Changing a minibinder one residue at a time

The target is antibiotic biosynthesis monooxygenase from Proteiniphilum sp. X52.

Target sequence: MAEIEVHSEQLEAYLAAAKEIQQKSLAEEPGVLCLFATQMKEDNNSFRILEIYASQEAYQHHIQTAHFQKYKQGTLHMVKSLKLQDLTPLDRETMKSIFKRMK

Starting binder: SIQDVIDVAEAFQESLKPALGKYHIPKEFIVENLKDDRKLSAPYVEDLGEYDELVEAAENAKSDEEAMERAIAALQKLIELLEANQ

A model of the two together, with the target as the first chain:
Amino acid sequence: MAEIEVHSEQLEAYLAAAKEIQQKSLAEEPGVLCLFATQMKEDNNSFRILEIYASQEAYQHHIQTAHFQKYKQGTLHMVKSLKLQDLTPLDRETMKSIFKRMK
Amino acid sequence: SIQDVIDVAEAFQESLKPALGKYHIPKEFIVENLKDDRKLSAPYVEDLGEYDELVEAAENAKSDEEAMERAIAALQKLIELLEANQ
């Protein structure tokens, strides 16, 4: 889970950069299972991103890609705060069914 | 591709330039990104010595703003080295 706050004057630029990395990661990396980005209703500058990787190796590959580094490095001045939290899924079997229903 | 690595270095430099004198960015994040760009560049550039000297200068900077200035210079050198190898 990534918790991100951006400077308000950078919001539009950040949204464009976030869209690009999401599209490239899902298209190019089969080990990236989920990048579910949400914006807080009470604060347009705050985001919560649920990230699911097939393995620790898939995560390490993701952070070494050029498209990830372009995003990380290109948005460095836009980000007011960043918090990364490791989470444990409670019910992996139900998670599979939830994503299928979104189609 | 080497163009993808050039694009990363350019994105970082273009993030730092407008931030100089406006946003605070901790030196350790700046240096971390310079080192990540070294890793991405190593397959394409045999001699990163000039870049490594500029990265060390940024790491030894006495302020976050000075580190940012030195990182902009380091990235300019890295882009030149990458372009020479296209």
């Amino acid at each position: 889970m990534a918790e991100i706050e951006v400077h308000s004057e950078q919001l539009e630029a950040y949204l464009a950069a976030a869209k690009e990395i999401q599209q490239k990661s899902l298209a190019e990396e089969p080990g990236v299972l989920c990048l579910f980005a949400t914006q807080m209703k009470e604060d347009n500058n705050s985001f919560r991103i649920l990230e699911i990787y097939a393995s620790q190796e898939a995560y390490q590959h993701h952070i070494q890609t050029a498209h990830f580094q372009k995003y990380k490095q290109g948005t460095l001045h836009m980000v007011k705060s960043l918090k990364l939290q490791d989470l444990t899924p409670l019910d992996r079997e139900t998670m599979k069914s939830i994503f299928k229903r979104m189609k | 591709s080497i163009q993808d690595v050039i694009d990363v270095a350019e994105a970082f430099q273009e993030s730092l330039k407008p931030a100089l004198g406006k946003y605070h960015i901790p030196k350790e994040f700046i240096v971390e990104n310079l080192k990540d760009d070294r890793k991405l560049s190593a397959p394409y550039v045999e001699d990163l010595g000039e870049y490594d000297e500029l990265v060390e200068a940024a790491e030894n900077a006495k302020s976050d703003e000075e580190a940012m200035e030195r990182a902009i210079a380091a990235l300019q050198k890295l882009i030149e080295l990458l372009e020479a190898n296209q």

Every structure and outcome here is a computer prediction, with no experimental confirmation.

Q: Ser15, in the binder's first helix, lies against target Gly74 and His77, hydrogen bonding to His77 and to the backbone of Gln73 and His77. Does S15T leave binding intact?

A: No, predicted binding is severely impaired, and no reliable bound structure emerges. Threonine keeps the hydroxyl, but its extra methyl group probably cannot fit so close to the target's backbone.

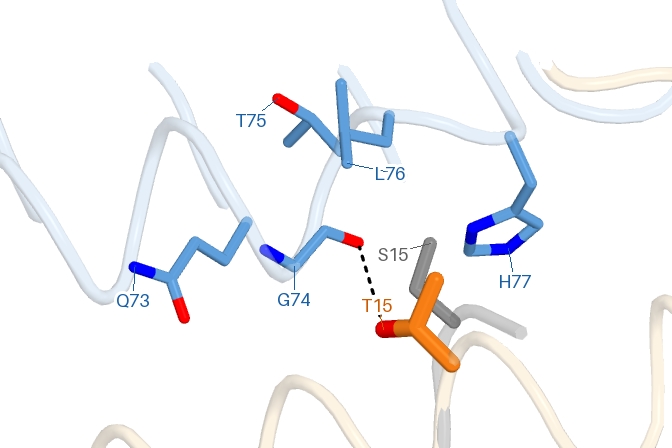
S15T with target Gln73 to His77, showing the old side chain in gray, the new one in orange and target residues in blue. Each close-up shows one of several predicted models, with close polar atoms joined by dashes; the discussion ignores those that don't recur across predictions.

Q: Binder Val8, in the first helix, rests against target Ala66, Gln69 and Lys70. Is V8F positive, negative or null for affinity?

A: Strongly negative, by prediction. The binder can no longer be placed with confidence, which suggests a space too tight for an aromatic ring.

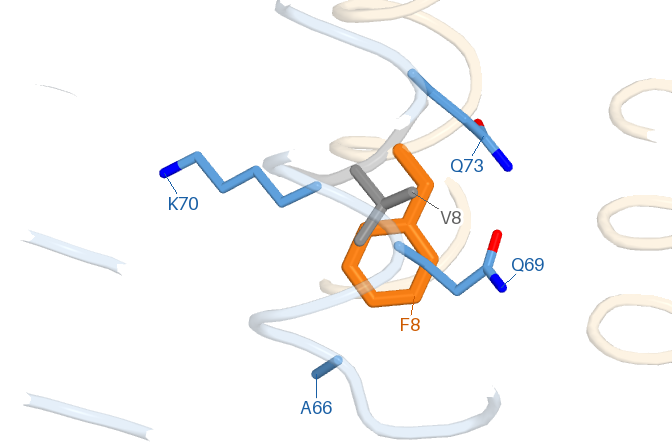
V8F with target Ala66, Gln69, Lys70 and Gln73.

Q: Asp36, in the binder's second helix, contacts target Gln69 and forms a salt bridge with Lys72. Does D36Q bind better or worse than the best design so far?

A: Neither, predicted binding is about the same, and Asp36 stays. Glutamine keeps the Gln69 contact but loses the salt bridge, which may be worth little in competition with water.

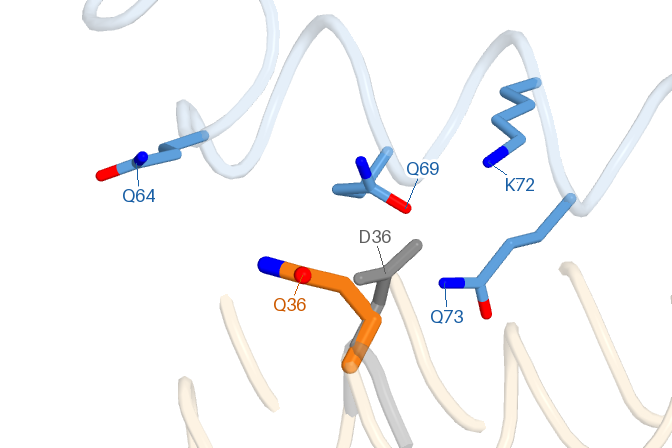
D36Q with target Gln64, Gln69, Lys72 and Gln73.

Q: Binder Ala11, in the first helix, only grazes target Lys70, Gln73 and Gly74. Is binding enhanced by A11Q?

A: No, predicted binding is greatly diminished, with no dependable model of the complex. Alanine's small size probably lets the helices approach closely, so its light contact need not mean spare room.

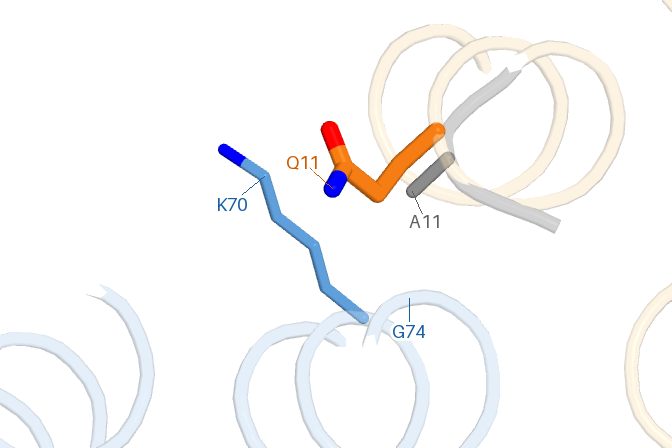
A11Q with target Lys70 and Gly74.

Q: Binder Asp37, in the second helix, hydrogen bonds to target Gln73. Is binding lower or higher after D37S?

A: Higher, as predicted, and this mutant becomes the best design so far. Serine makes the same hydrogen bond, so the contacts do not explain the gain. A smaller, uncharged group may be easier to accommodate.

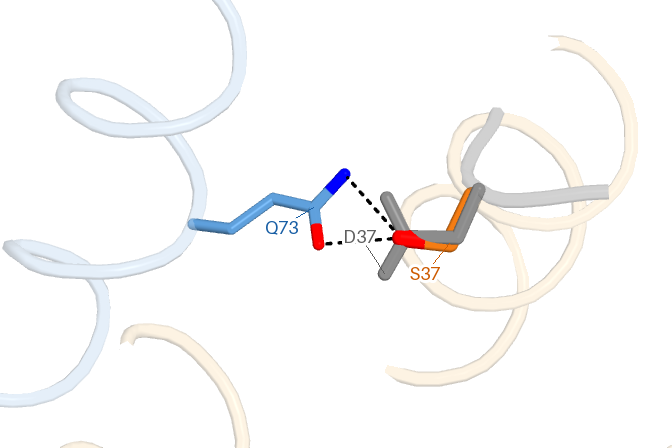
D37S with target Gln73.

Q: Binder Leu40, also in the second helix, leans on target Gln69. Does L40F leave binding intact?

A: No, modelled binding falls sharply. Phenylalanine reaches target Gln64 as well as Gln69, while binder Asp4 meets target Ala66 and binder Glu32 pairs with target Lys72. However, binder Val8 loses Ala66, and binder Asn33 loses its hydrogen bonds to Lys72 and Gln73. The ring seems to shift the binder into a poorer fit.

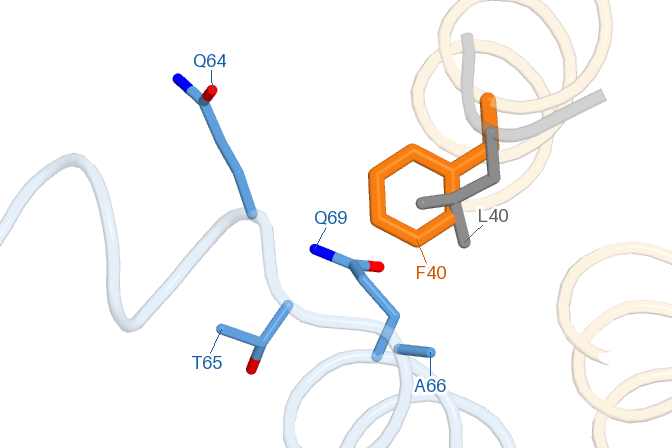
L40F with target Gln64, Thr65, Ala66 and Gln69.

Q: Tyr23, in a binder loop, lies against target His7, Glu9 and His77 and hydrogen bonds to Glu9 and Gln10. Is Y23V positive, negative or null for affinity?

A: Negative, according to the prediction. Valine retains only a faint contact with His77. It is likely too short for this polar patch, and its side chain cannot hydrogen bond.

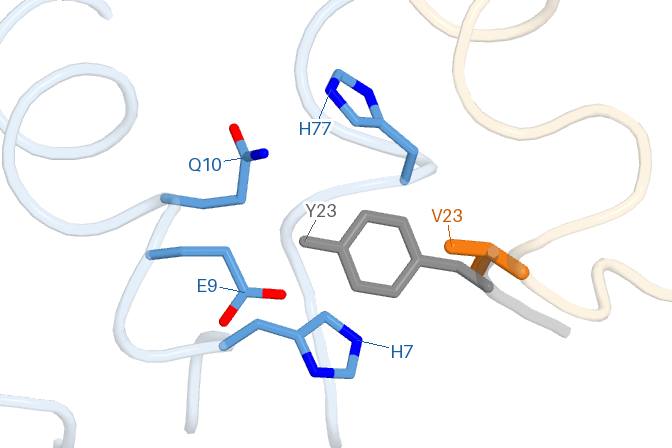
Y23V with target His7, Glu9, Gln10 and His77.

Q: Binder Pro18, in the first helix, just brushes target His77. Does P18T bind better or worse than the best design so far?

A: Better, with predicted binding improving, so P18T is carried forward alongside D37S. Threonine settles against His77, and binder Tyr23 now also rests on target Gln10. The closer fit probably helps, as may removing a proline, which cannot donate a helix's backbone hydrogen bond.

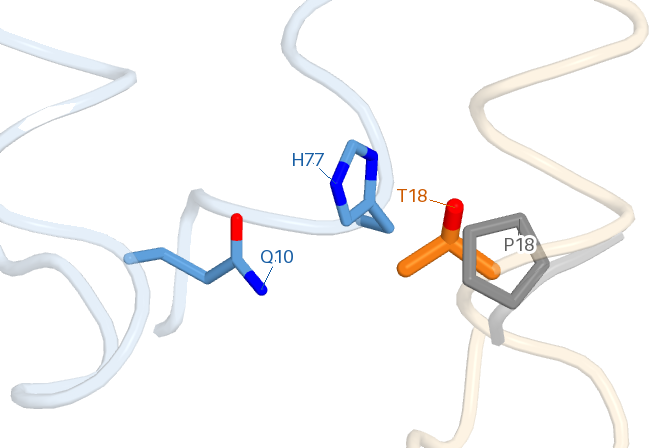
P18T with target Gln10 and His77.

Q: Binder Asn33, in the second helix, hydrogen bonds to target Lys72, contacts Gln73, and bonds to Gln73 through its own backbone. Is binding enhanced by N33S?

A: No, predicted binding is essentially unaltered, and Asn33 stays. Serine keeps the Gln73 interactions and gives up Lys72, another sign that an individual link to this lysine is dispensable.

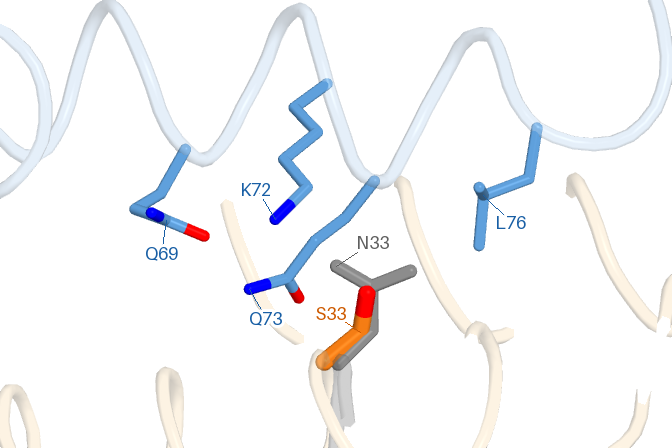
N33S with target Gln69, Lys72, Gln73 and Leu76.

Q: Binder Ala19, in the first helix, makes slight contact with target His77. Is binding lower or higher after A19V?

A: Much lower in the prediction. Valine presses against His77 and binder Leu40 gains target Ala66, but binder Tyr23 loses its packing against target Glu9 and its hold on Gln10. The added bulk probably displaces this more valuable neighbour.

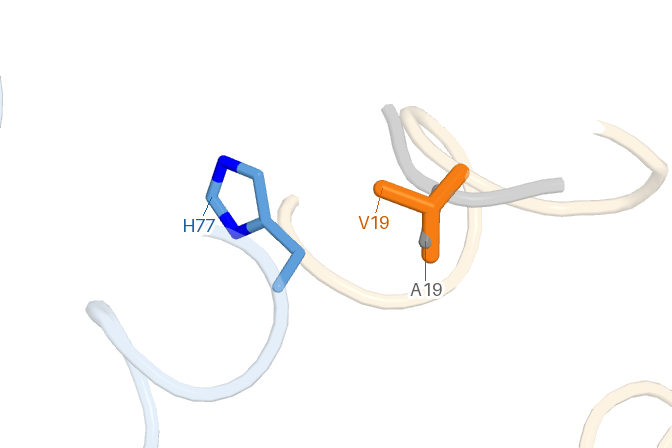
A19V with target His77.

Q: The binder's loop residue Tyr23 now touches target His7, Glu9, Gln10 and His77, hydrogen bonding to Glu9 and Gln10. Does Y23R leave binding intact?

A: Yes, predicted binding is essentially untouched, and Tyr23 is kept. Arginine loses His77 but lies against His7, hydrogen bonds to His7 and Gln10, and forms a salt bridge with Glu9. Taken with the valine result, this suggests that reach and polar groups matter more than an aromatic ring.

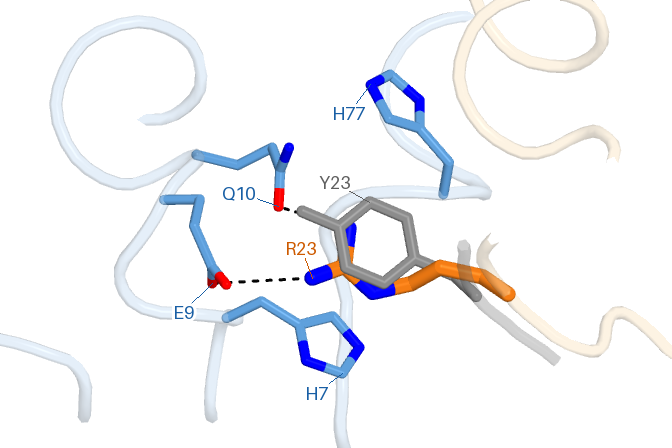
Y23R with target His7, Glu9, Gln10 and His77.

Q: Binder Phe29, in the second helix, skims target Leu76. Is F29Y positive, negative or null for affinity?

A: Null, most likely, as predicted binding holds steady, so Phe29 remains. Tyrosine makes the same marginal contact, and its hydroxyl apparently finds no partner on the target.

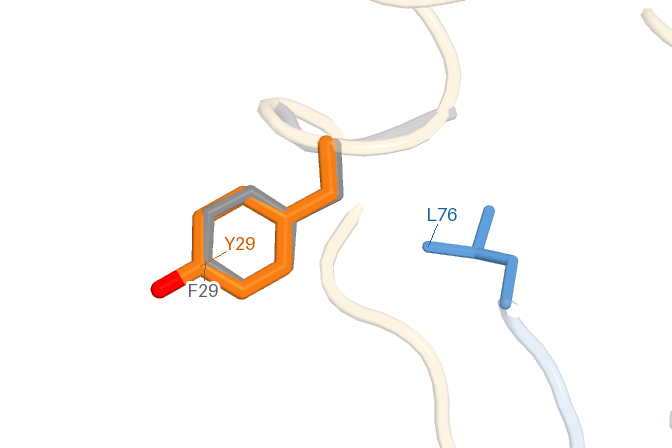
F29Y with target Leu76.

Q: Binder Asn33 still bonds to target Lys72 and contacts Gln73, with a backbone hydrogen bond to the latter. Does N33T bind better or worse than the best design so far?

A: Worse, with predicted binding dropping. Threonine still touches Gln73, as binder Val8 now does, but the hydrogen bonds are gone. Serine lost Lys72 harmlessly, so the likelier cause is threonine's branched shape disturbing the fit against Gln73.

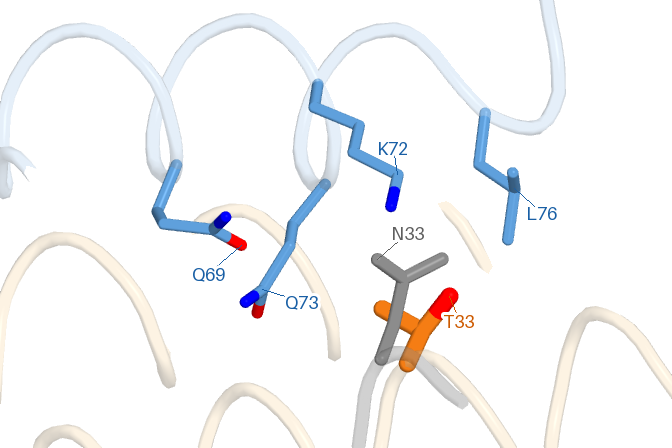
N33T with target Gln69, Lys72, Gln73 and Leu76.

Q: Binder Ser37 hydrogen bonds to target Gln73. Is binding enhanced by S37D, which restores the starting residue?

A: No, computed binding hardly moves, and Ser37 stays. Aspartate keeps the bond, while binder Ser15 gains one to the Gln73 backbone and binder Asn33 loses its backbone bond to Gln73. Serine's earlier advantage does not show with Thr18 present, so it may depend on context.

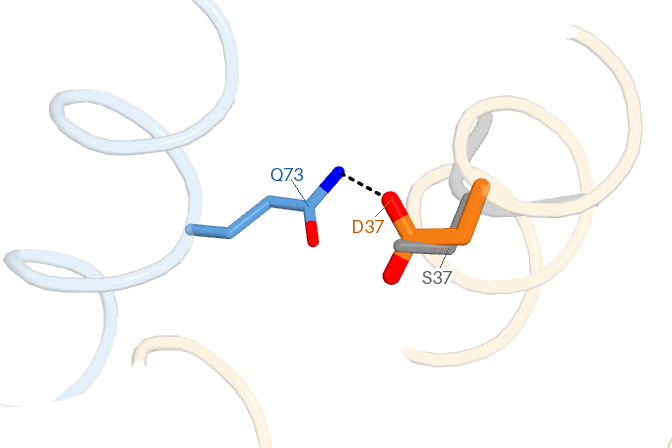
S37D with target Gln73.

Q: Binder Thr18, in the first helix, sits against target His77. Is binding lower or higher after T18Y?

A: Lower, the prediction says. Tyrosine keeps His77 and both touches and hydrogen bonds to target Gln10, but binder Tyr23 no longer rests on Gln10. The two rings may compete for the same space.

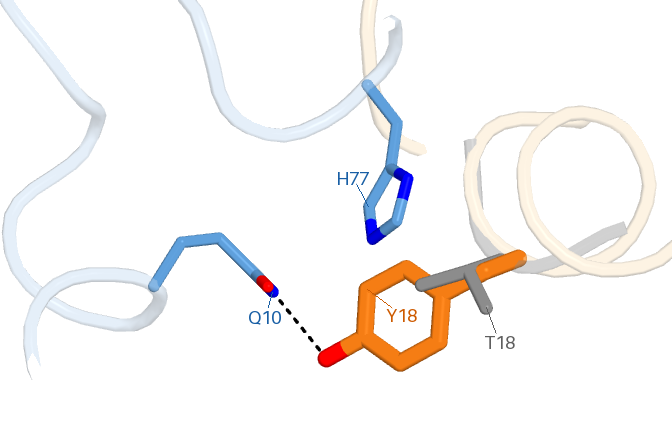
T18Y with target Gln10 and His77.

Q: Binder Leu16, in the first helix, has only a glancing contact with target Leu76. Does L16Y leave binding intact?

A: No, it badly impairs predicted binding. Tyrosine gets no better grip on Leu76. Binder Ala11 moves against target Lys70, but binder Phe12 loses Leu76 and binder Ser15 loses its bond to the His77 backbone. The larger side chain probably unseats the helix.

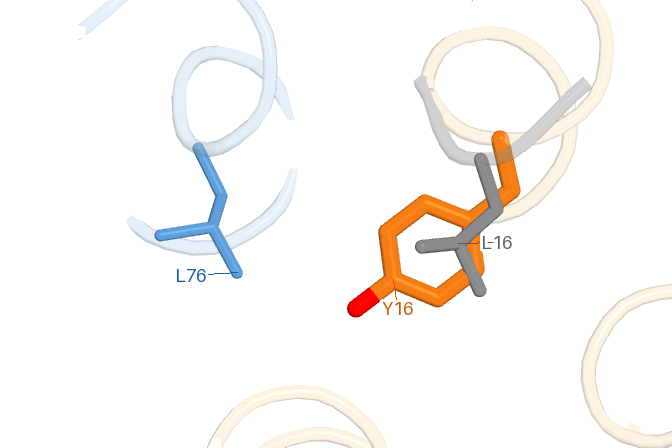
L16Y with target Leu76.

The best design overall is P18T/D37S, which has a confidently modelled interface and is predicted to bind far better than the start.

Final binder: SIQDVIDVAEAFQESLKTALGKYHIPKEFIVENLKDSRKLSAPYVEDLGEYDELVEAAENAKSDEEAMERAIAALQKLIELLEANQ

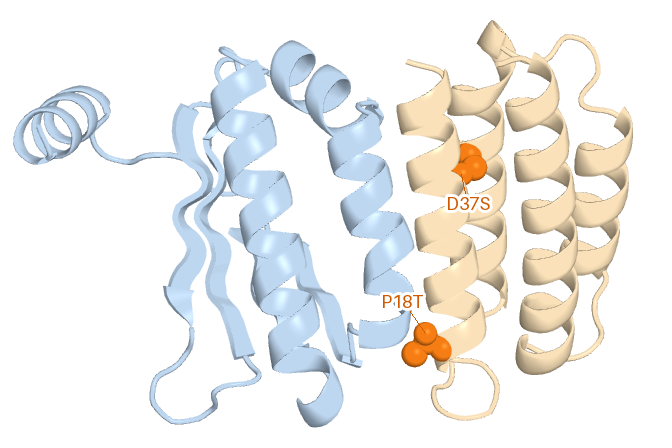
The final complex, with the target in pale blue, the binder in pale orange and the changed side chains as orange spheres.

The predictions favor a close fit along the target's helical stretch from Ala66 to His77. On the binder's first helix, that means compact Val8, small Ala11 and Ala19, serine at 15 for hydrogen bonding to His77, and a modest side chain such as threonine at 18. Binder Phe12 and Ile25 supply hydrophobic contact with target Leu76, though neither was varied. Binder position 23 needs a long, hydrogen-bonding side chain, tyrosine or arginine, for target His7, Glu9 and Gln10.

On the binder's second helix, the predictions favor asparagine or serine at 33, serine or perhaps aspartate at 37 for target Gln73, and leucine at 40 for target Gln69. Binder positions 29 and 36 tolerate conservative changes. They disfavor aromatic rings at binder positions 8, 16, 18 and 40, extra bulk at 11 and 19, threonine at 15 and 33, and a short nonpolar residue at 23.